# Minibinder variants against UDP-2,3-diacylglucosamine hydrolase

The target is UDP-2,3-diacylglucosamine hydrolase from Legionellaceae.

Target sequence: MIEAVFISDLHLHPDEKAVCERFEAFIAFAASHVRRVYLLGDFFHAWAGDDTMDSWSEAIAARLKSLAEAGVETCFLHGNRDFLLGEAFAARAHMRLLSEPCIITLAGQPLLLVHGDSLCTRDTRHQWFRALTRNPVFIRAFLCLPRALRHRLVNGVRRLSRQRVPGNYMDVVPEAVEALFKKTGQSVMVHGHIHRSGTTTHTVEGRECTRFVLSDWDDDPQLLCYDMSKGLYFIQLSAVQGVSNEY

Starting binder sequence: MRLPTEEDRELARRYGEKFARENPGFVILLTSVRPSRGEFGKWAIIYAEKDGIQYLKIIPLEAVRRAL

The two are predicted to dock like this:
Amino acid sequence: MIEAVFISDLHLHPDEKAVCERFEAFIAFAASHVRRVYLLGDFFHAWAGDDTMDSWSEAIAARLKSLAEAGVETCFLHGNRDFLLGEAFAARAHMRLLSEPCIITLAGQPLLLVHGDSLCTRDTRHQWFRALTRNPVFIRAFLCLPRALRHRLVNGVRRLSRQRVPGNYMDVVPEAVEALFKKTGQSVMVHGHIHRSGTTTHTVEGRECTRFVLSDWDDDPQLLCYDMSKGLYFIQLSAVQGVSNEY
Amino acid sequence: MRLPTEEDRELARRYGEKFARENPGFVILLTSVRPSRGEFGKWAIIYAEKDGIQYLKIIPLEAVRRAL
Repeated sequence: MIEAVFISDLHLHPDEKAVCERFEAFIAFAASHVRRVYLLGDFFHAWAGDDTMDSWSEAIAARLKSLAEAGVETCFLHGNRDFLLGEAFAARAHMRLLSEPCIITLAGQPLLLVHGDSLCTRDTRHQWFRALTRNPVFIRAFLCLPRALRHRLVNGVRRLSRQRVPGNYMDVVPEAVEALFKKTGQSVMVHGHIHRSGTTTHTVEGRECTRFVLSDWDDDPQLLCYDMSKGLYFIQLSAVQGVSNEY
Repeated sequence: MRLPTEEDRELARRYGEKFARENPGFVILLTSVRPSRGEFGKWAIIYAEKDGIQYLKIIPLEAVRRAL
């Protein structure tokens, strides 16, 4: 039994059939093998408020609820695409919303959790967007807009985001990472956002710190797992498909 | 799978209160109990906050019982 699994950046959308199938495969795996699931943001492609739920998003909530019915605890930390996801969806999905930054302790192992976009400090356009969209007053005001208008604005933001030219400015900045390790006193961090899964080490005032980056779900995603025998490790989703029971 | 009882939830709540007394500056946001599954026992989960950082303390319910 795996103590915890960390995933992010699925960008679920009803038109993305392959990602939805991978999500179904993940649910089947987690229900049988995992104690806790941590969703570290950008789970949905976009979210315009809990009052915009439709039959598809309610079906997604029901799949997450099925994890709770199997005894799996699910926690959600907002990303830049789904920062408007609120308590009504969380209640339907039987999951807990977390604040960022969050420190969890799994069998004595402390882990620092963030989405990751706050670490991309050279992406100044994104940092201004983040500052605005994480403001509670802005969120309340935006949710007062008619649903149709909210959908148009969210879709417009997603279109503009797809038109941006990638570059080194979009990467995490080492100084921001080190500052967060220093501020929190932590040695292990898990985040998504940059879509390049793997492990990186940092030295912070002579202390070695480790950063685990979650994969995107565009192909065969890696799941970051924790158990007491192995600690943190990656496993590909394709490697767990078809596993329903183990002795 | 063994579901949490009211006694289990009360143990988690009491542990959260003890944690707050012993660790000034923490605010307890929520306590919960996760059901047992297979060879794993029940777990208490303490959701707390200090200085804008959220903390989740996950501890076996057996250990909670011993600490109280």

All structures and binding outcomes here are computed predictions, not laboratory measurements.

## I53Y

The first trial places tyrosine at binder I53, a third-strand residue resting against target I103 and T184. The I53Y variant is predicted to bind far less strongly than the starting sequence, which remains the parent sequence. No reliable bound arrangement emerges, perhaps because the ring is too bulky here.

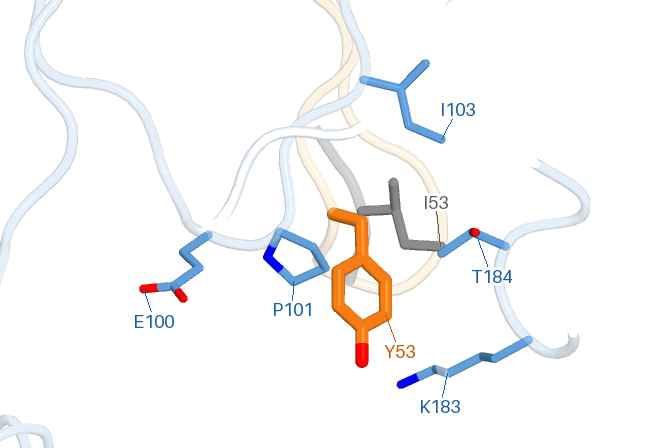
I53Y is overlaid on the parent pose near target I103 and T184, with the old side chain gray, the new one orange and target residues blue. Only one of the repeated predictions is pictured each time, with dashes for its possible hydrogen bonds; a bond that most other predictions lack is treated as absent in the text.

## F40N/Q54E

Binder loop residue F40 touches target R35, while third-strand Q54 contacts target L98, S99 and C102. For F40N/Q54E, predicted binding is lower. The complex becomes uncertain, and the lost ring cannot be separated from the added charge as a cause.

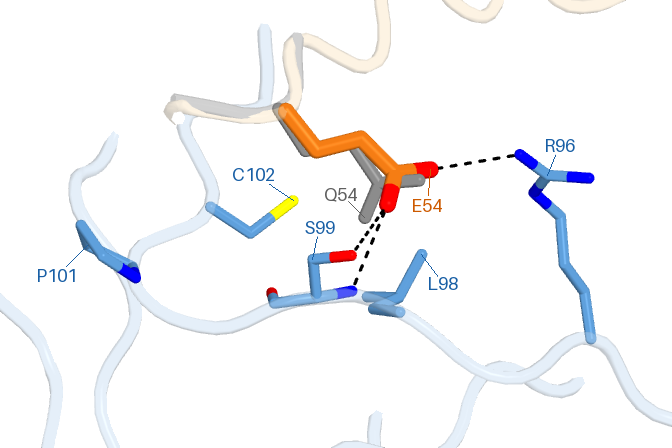
Q54E is shown with target L98, S99 and C102.

## R37M

Binder loop residue R37 touches target M1 and S32 and hydrogen-bonds to the backbone of target A31 and A70. Carrying R37M, the binder underperforms the parent sequence in modelled binding. It has no dependable placement, plausibly because methionine cannot donate arginine's side-chain hydrogen bonds.

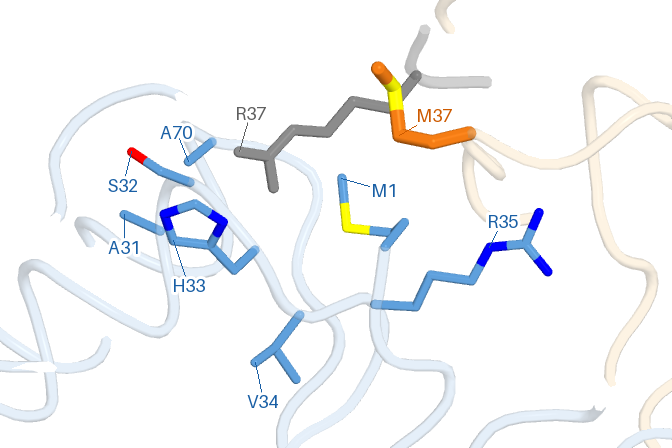
R37M is overlaid on the parent pose beside target A31, S32 and A70.

## I45N/L56V

Binder I45, on the second strand, grazes target E73; L56, on the third, lies against target I104 and pairs backbones with target I103. The binder with I45N/L56V is predicted to outbind the parent sequence by a wide margin and takes its place.

N45 hydrogen-bonds to target E73, while V56 keeps leucine's contacts and adds backbone pairing with target T105. An amide probably suits the charged neighbor, and valine favors strand geometry, but neither replacement is tested alone.

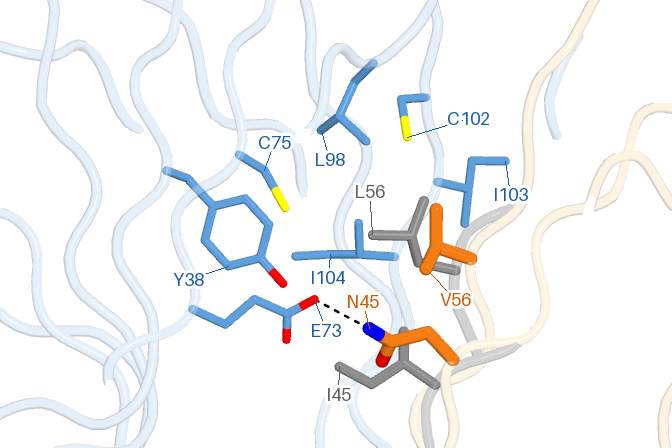
I45N/L56V is shown with target E73, I103 and I104.

## Y47F

In the new parent sequence, second-strand Y47 leans on target R96 and hydrogen-bonds to it. The Y47F replacement greatly hurts predicted binding. The ring still meets R96, so the hydroxyl's hydrogen bond seems important in this parent sequence.

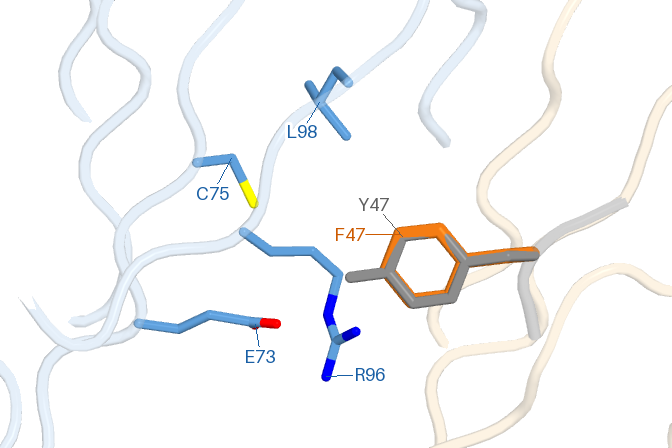
Y47F appears beside target E73, R96 and L98.

## Y47V

This trial exchanges binder Y47, the partner of target R96, for valine. The Y47V variant is expected to bind much less strongly. Valine makes no lasting target contact and is probably too short to reach R96.

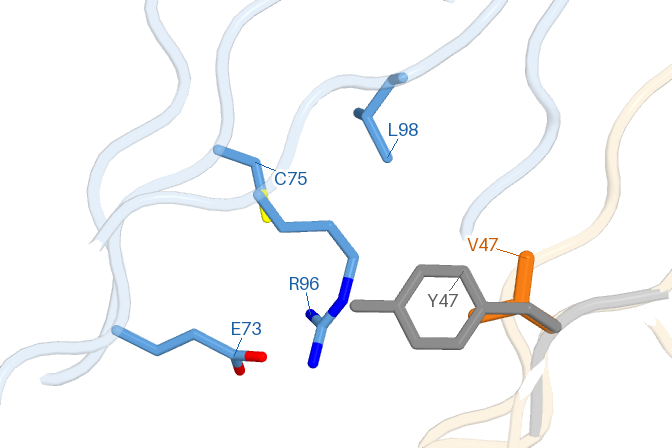
Y47V appears beside target C75, R96 and L98.

## Q54M

Binder Q54 sits against target L98, S99 and C102 and hydrogen-bonds to the S99 backbone. For Q54M, computed binding is about steady, and the parent sequence keeps glutamine.

Methionine loses target S99 but retains L98, C102 and backbone pairing with P101 and I103. Binder Y47 also gains a hydrogen bond to target E73, which may offset the loss.

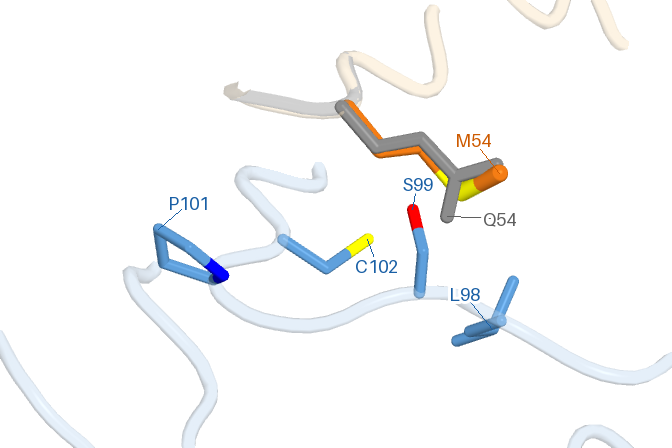
Q54M is shown among target L98, S99, P101 and C102.

## V56W

Binder V56 touches target I104 and pairs backbones with target I103 and T105. With V56W, the binder falls far short of the parent sequence in predicted binding. Its position on the target is unresolved, suggesting that the large indole crowds the paired strands.

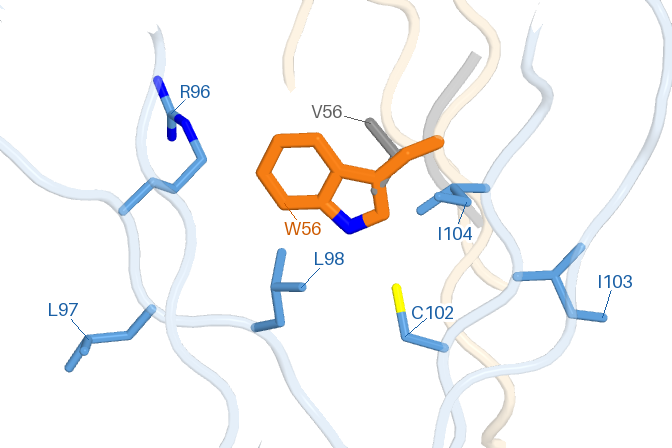
V56W is drawn with target L98, I103 and I104.

## I58H

Farther along the binder's third strand, I58 rests on target R36. The binder with I58H is predicted to underperform the parent sequence. Histidine hydrogen-bonds to target R36 and Y38, touches L106 and pairs backbones with T105. These added contacts do not explain the decline.

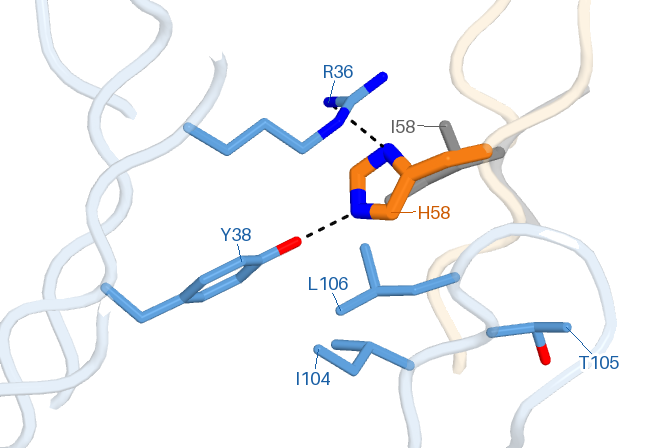
I58H is drawn with target R36, Y38, T105 and L106.

## V56G

Glycine at binder V56 removes the side chain that meets target I104. The V56G replacement hurts modelled binding. Backbone pairing with target I103 and T105 survives, but the I104 contact goes. Lost packing and a more flexible strand are likely causes.

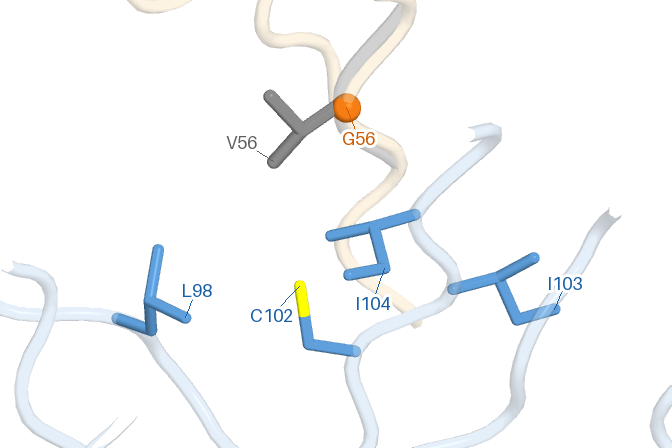
V56G is shown near target I103 and I104.

## I53Q/Q54Y

Binder I53 contacts target P101, I103 and T184, and its neighbor Q54 contacts target L98, S99 and C102. The I53Q/Q54Y variant is predicted to bind far more weakly. No trustworthy complex results; polarity at 53, bulk at 54 or both could be responsible.

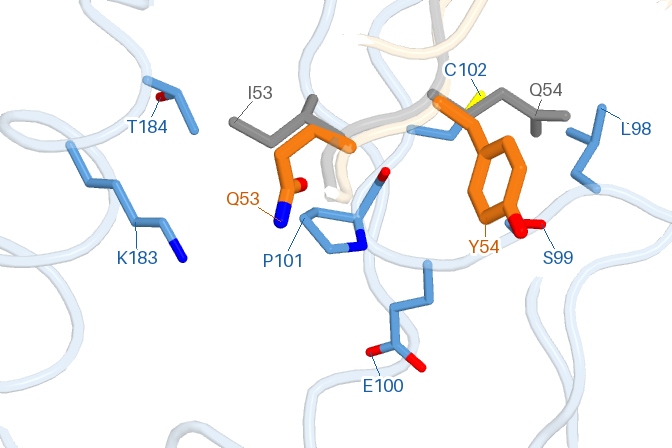
I53Q/Q54Y is overlaid on the parent pose near target L98, P101 and T184.

## R37L

Binder R37 now hydrogen-bonds to the target backbone at A31, V34 and A70 and touches G71. For R37L, predicted binding is lower. Leucine lies against target R35 and G71, and binder R34 gains a salt bridge to target E73. As with methionine, losing the bonds to the target backbone is the likely cost.

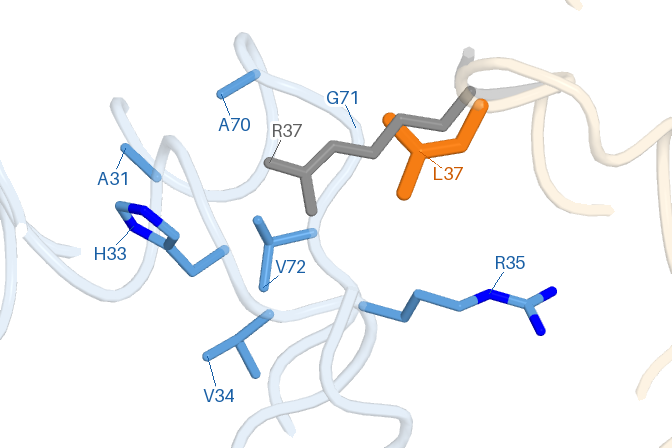
R37L appears among target A31, V34, R35, A70 and G71.

## R34S

On the binder's first strand, R34 lies against target E73. Carrying R34S, the binder outperforms the parent sequence in computed binding, and the replacement is kept.

Serine hydrogen-bonds to E73. Binder G41 and N45 gain hydrogen bonds to target R35 and R36, respectively, and binder Y47 reaches target L98. Removing a long, positive side chain near the target's arginines may let the surfaces settle together.

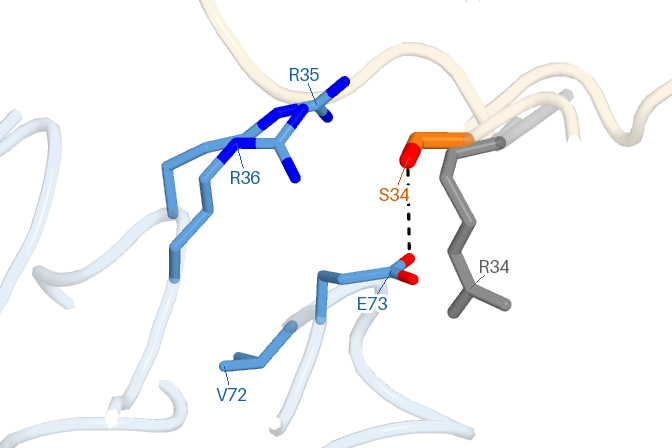
R34S is shown with target R35, R36 and E73.

## W43Q

On the binder's second strand, W43 leans against target R35. The binder with W43Q is predicted to outbind the parent sequence and succeeds it.

Glutamine hydrogen-bonds to target R35 and R36, suggesting that an acceptor suits these arginines better than a broad ring. Binder R37 also gains contacts with target A30 and V72, and binder E39 with target M1.

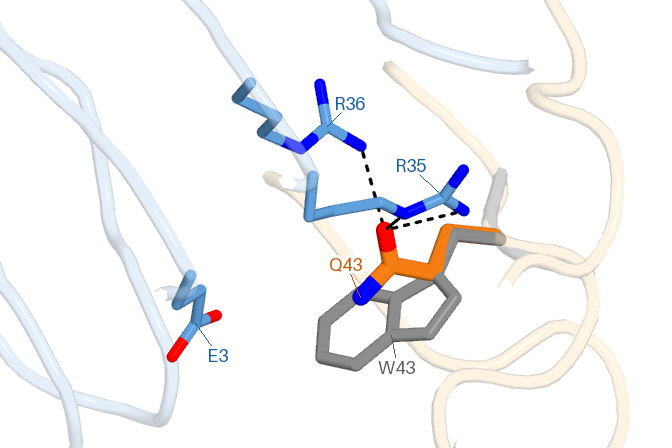
W43Q is shown with target E3, R35 and R36.

## Y47D/V56Y

Binder Y47 now rests on target R96 and L98, and V56 on target I104. The Y47D/V56Y pair hurts predicted binding. Aspartate scarcely reaches R96, while Y56 keeps its backbone pairing, contacts target C75 and I104 and hydrogen-bonds to R96. The new ring may not make up for the lost one, though their effects cannot be separated.

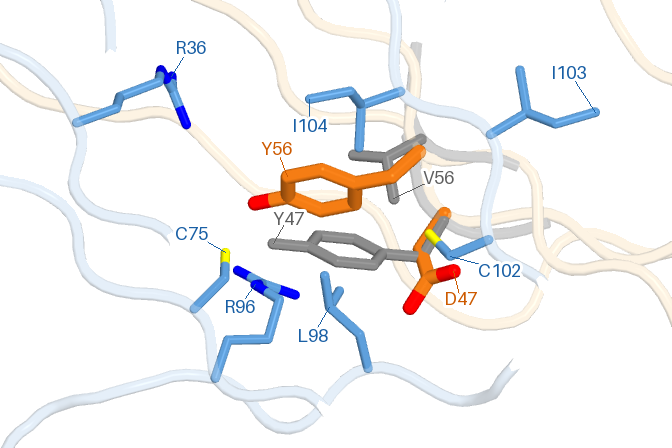
Y47D/V56Y is drawn with target C75, R96, L98 and I104.

## G52F

Binder G52, in the loop before the third strand, only brushes target P101. The G52F variant is expected to bind much less strongly. It cannot be placed with confidence, possibly because the turn needs a backbone shape that glycine adopts most easily.

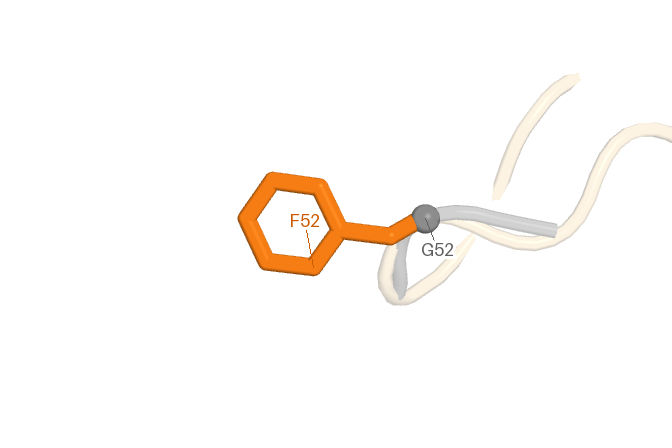
G52F is overlaid on the parent pose, with no target residue close enough to draw.

## F40A

Binder F40 now covers target M1, E3 and R35. For F40A, modelled binding is roughly unchanged, and phenylalanine stays in the parent sequence.

Alanine only skims target R35, and binder R37 loses some contacts. Binder Q43 may compensate, as it gains a hydrogen bond to target E3 and settles against R35.

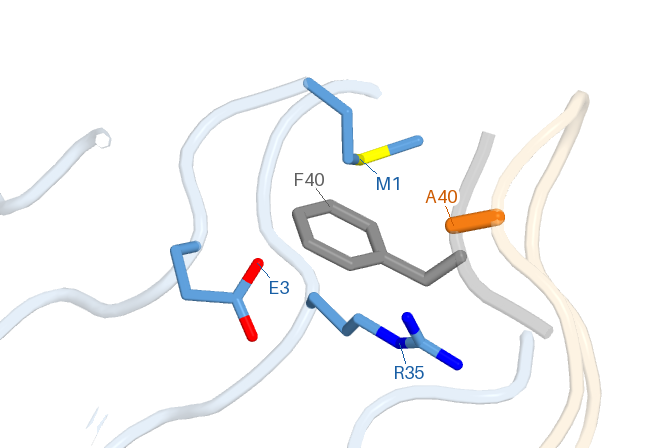
F40A appears beside target M1, E3 and R35.

## Y47F with S34 and Q43 present

Binder Y47 touches target R96 and L98 in this parent sequence, without a hydrogen bond to R96. Carrying Y47F, the binder about matches the parent sequence in predicted binding, and tyrosine is retained. Phenylalanine keeps only the R96 contact. Unlike in the earlier Y47F trial, there is no hydroxyl bond to lose, which probably explains the difference.

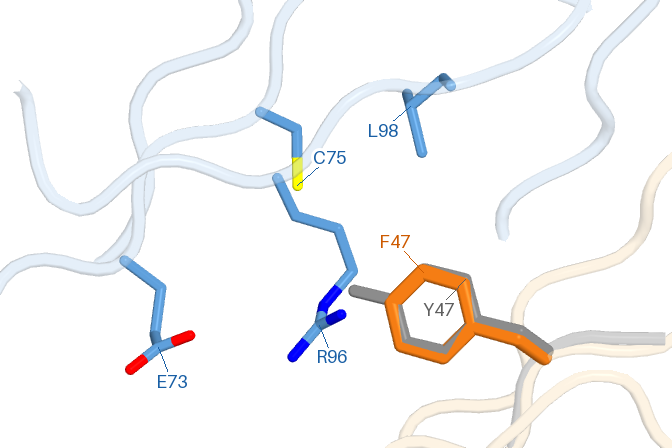
Y47F is drawn with target E73, C75, R96 and L98.

## R34S/W43Q/I45N/L56V

The best design overall carries R34S/W43Q/I45N/L56V. Its modelled interface is confident, and it is predicted to bind far better than the starting sequence.

Final binder sequence: MRLPTEEDRELARRYGEKFARENPGFVILLTSVSPSRGEFGKQANIYAEKDGIQYVKIIPLEAVRRAL

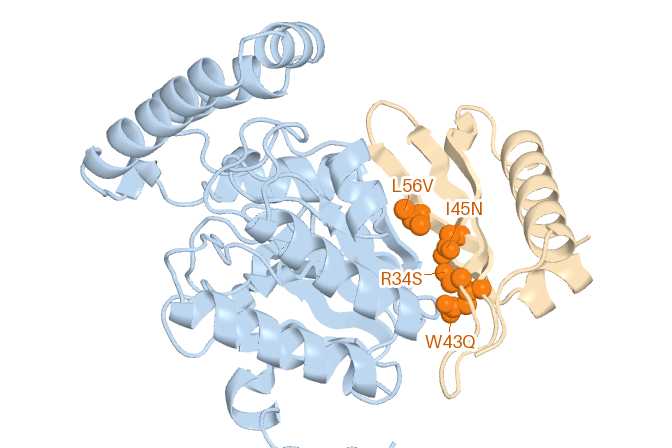
The whole final complex shows the target in pale blue, the binder in pale orange and the side chains of R34S/W43Q/I45N/L56V as orange spheres.

The predictions favor a binder strand that pairs with the target backbone at P101, I103 and T105. Along it, they favor compact hydrophobic side chains, with isoleucine at 53 and 58 and valine at 56, while 54 accepts glutamine or methionine. Glycine is preferred at 52 in the preceding loop.

Facing target R35, R36 and E73, the models favor neutral hydrogen-bonding residues: binder S34, Q43 and N45, the last introduced only together with V56. They also favor arginine at binder 37 to reach the target backbone, and an aromatic ring at 47 against target R96. Tyrosine is the safer choice there, since the value of its hydroxyl depends on the surrounding sequence. The ring at binder 40 appears dispensable in the final design.

The predictions argue against large aromatics at binder 52, 53 and 56, glycine at 56, histidine at 58, hydrophobic replacements at 37 and short side chains at 47.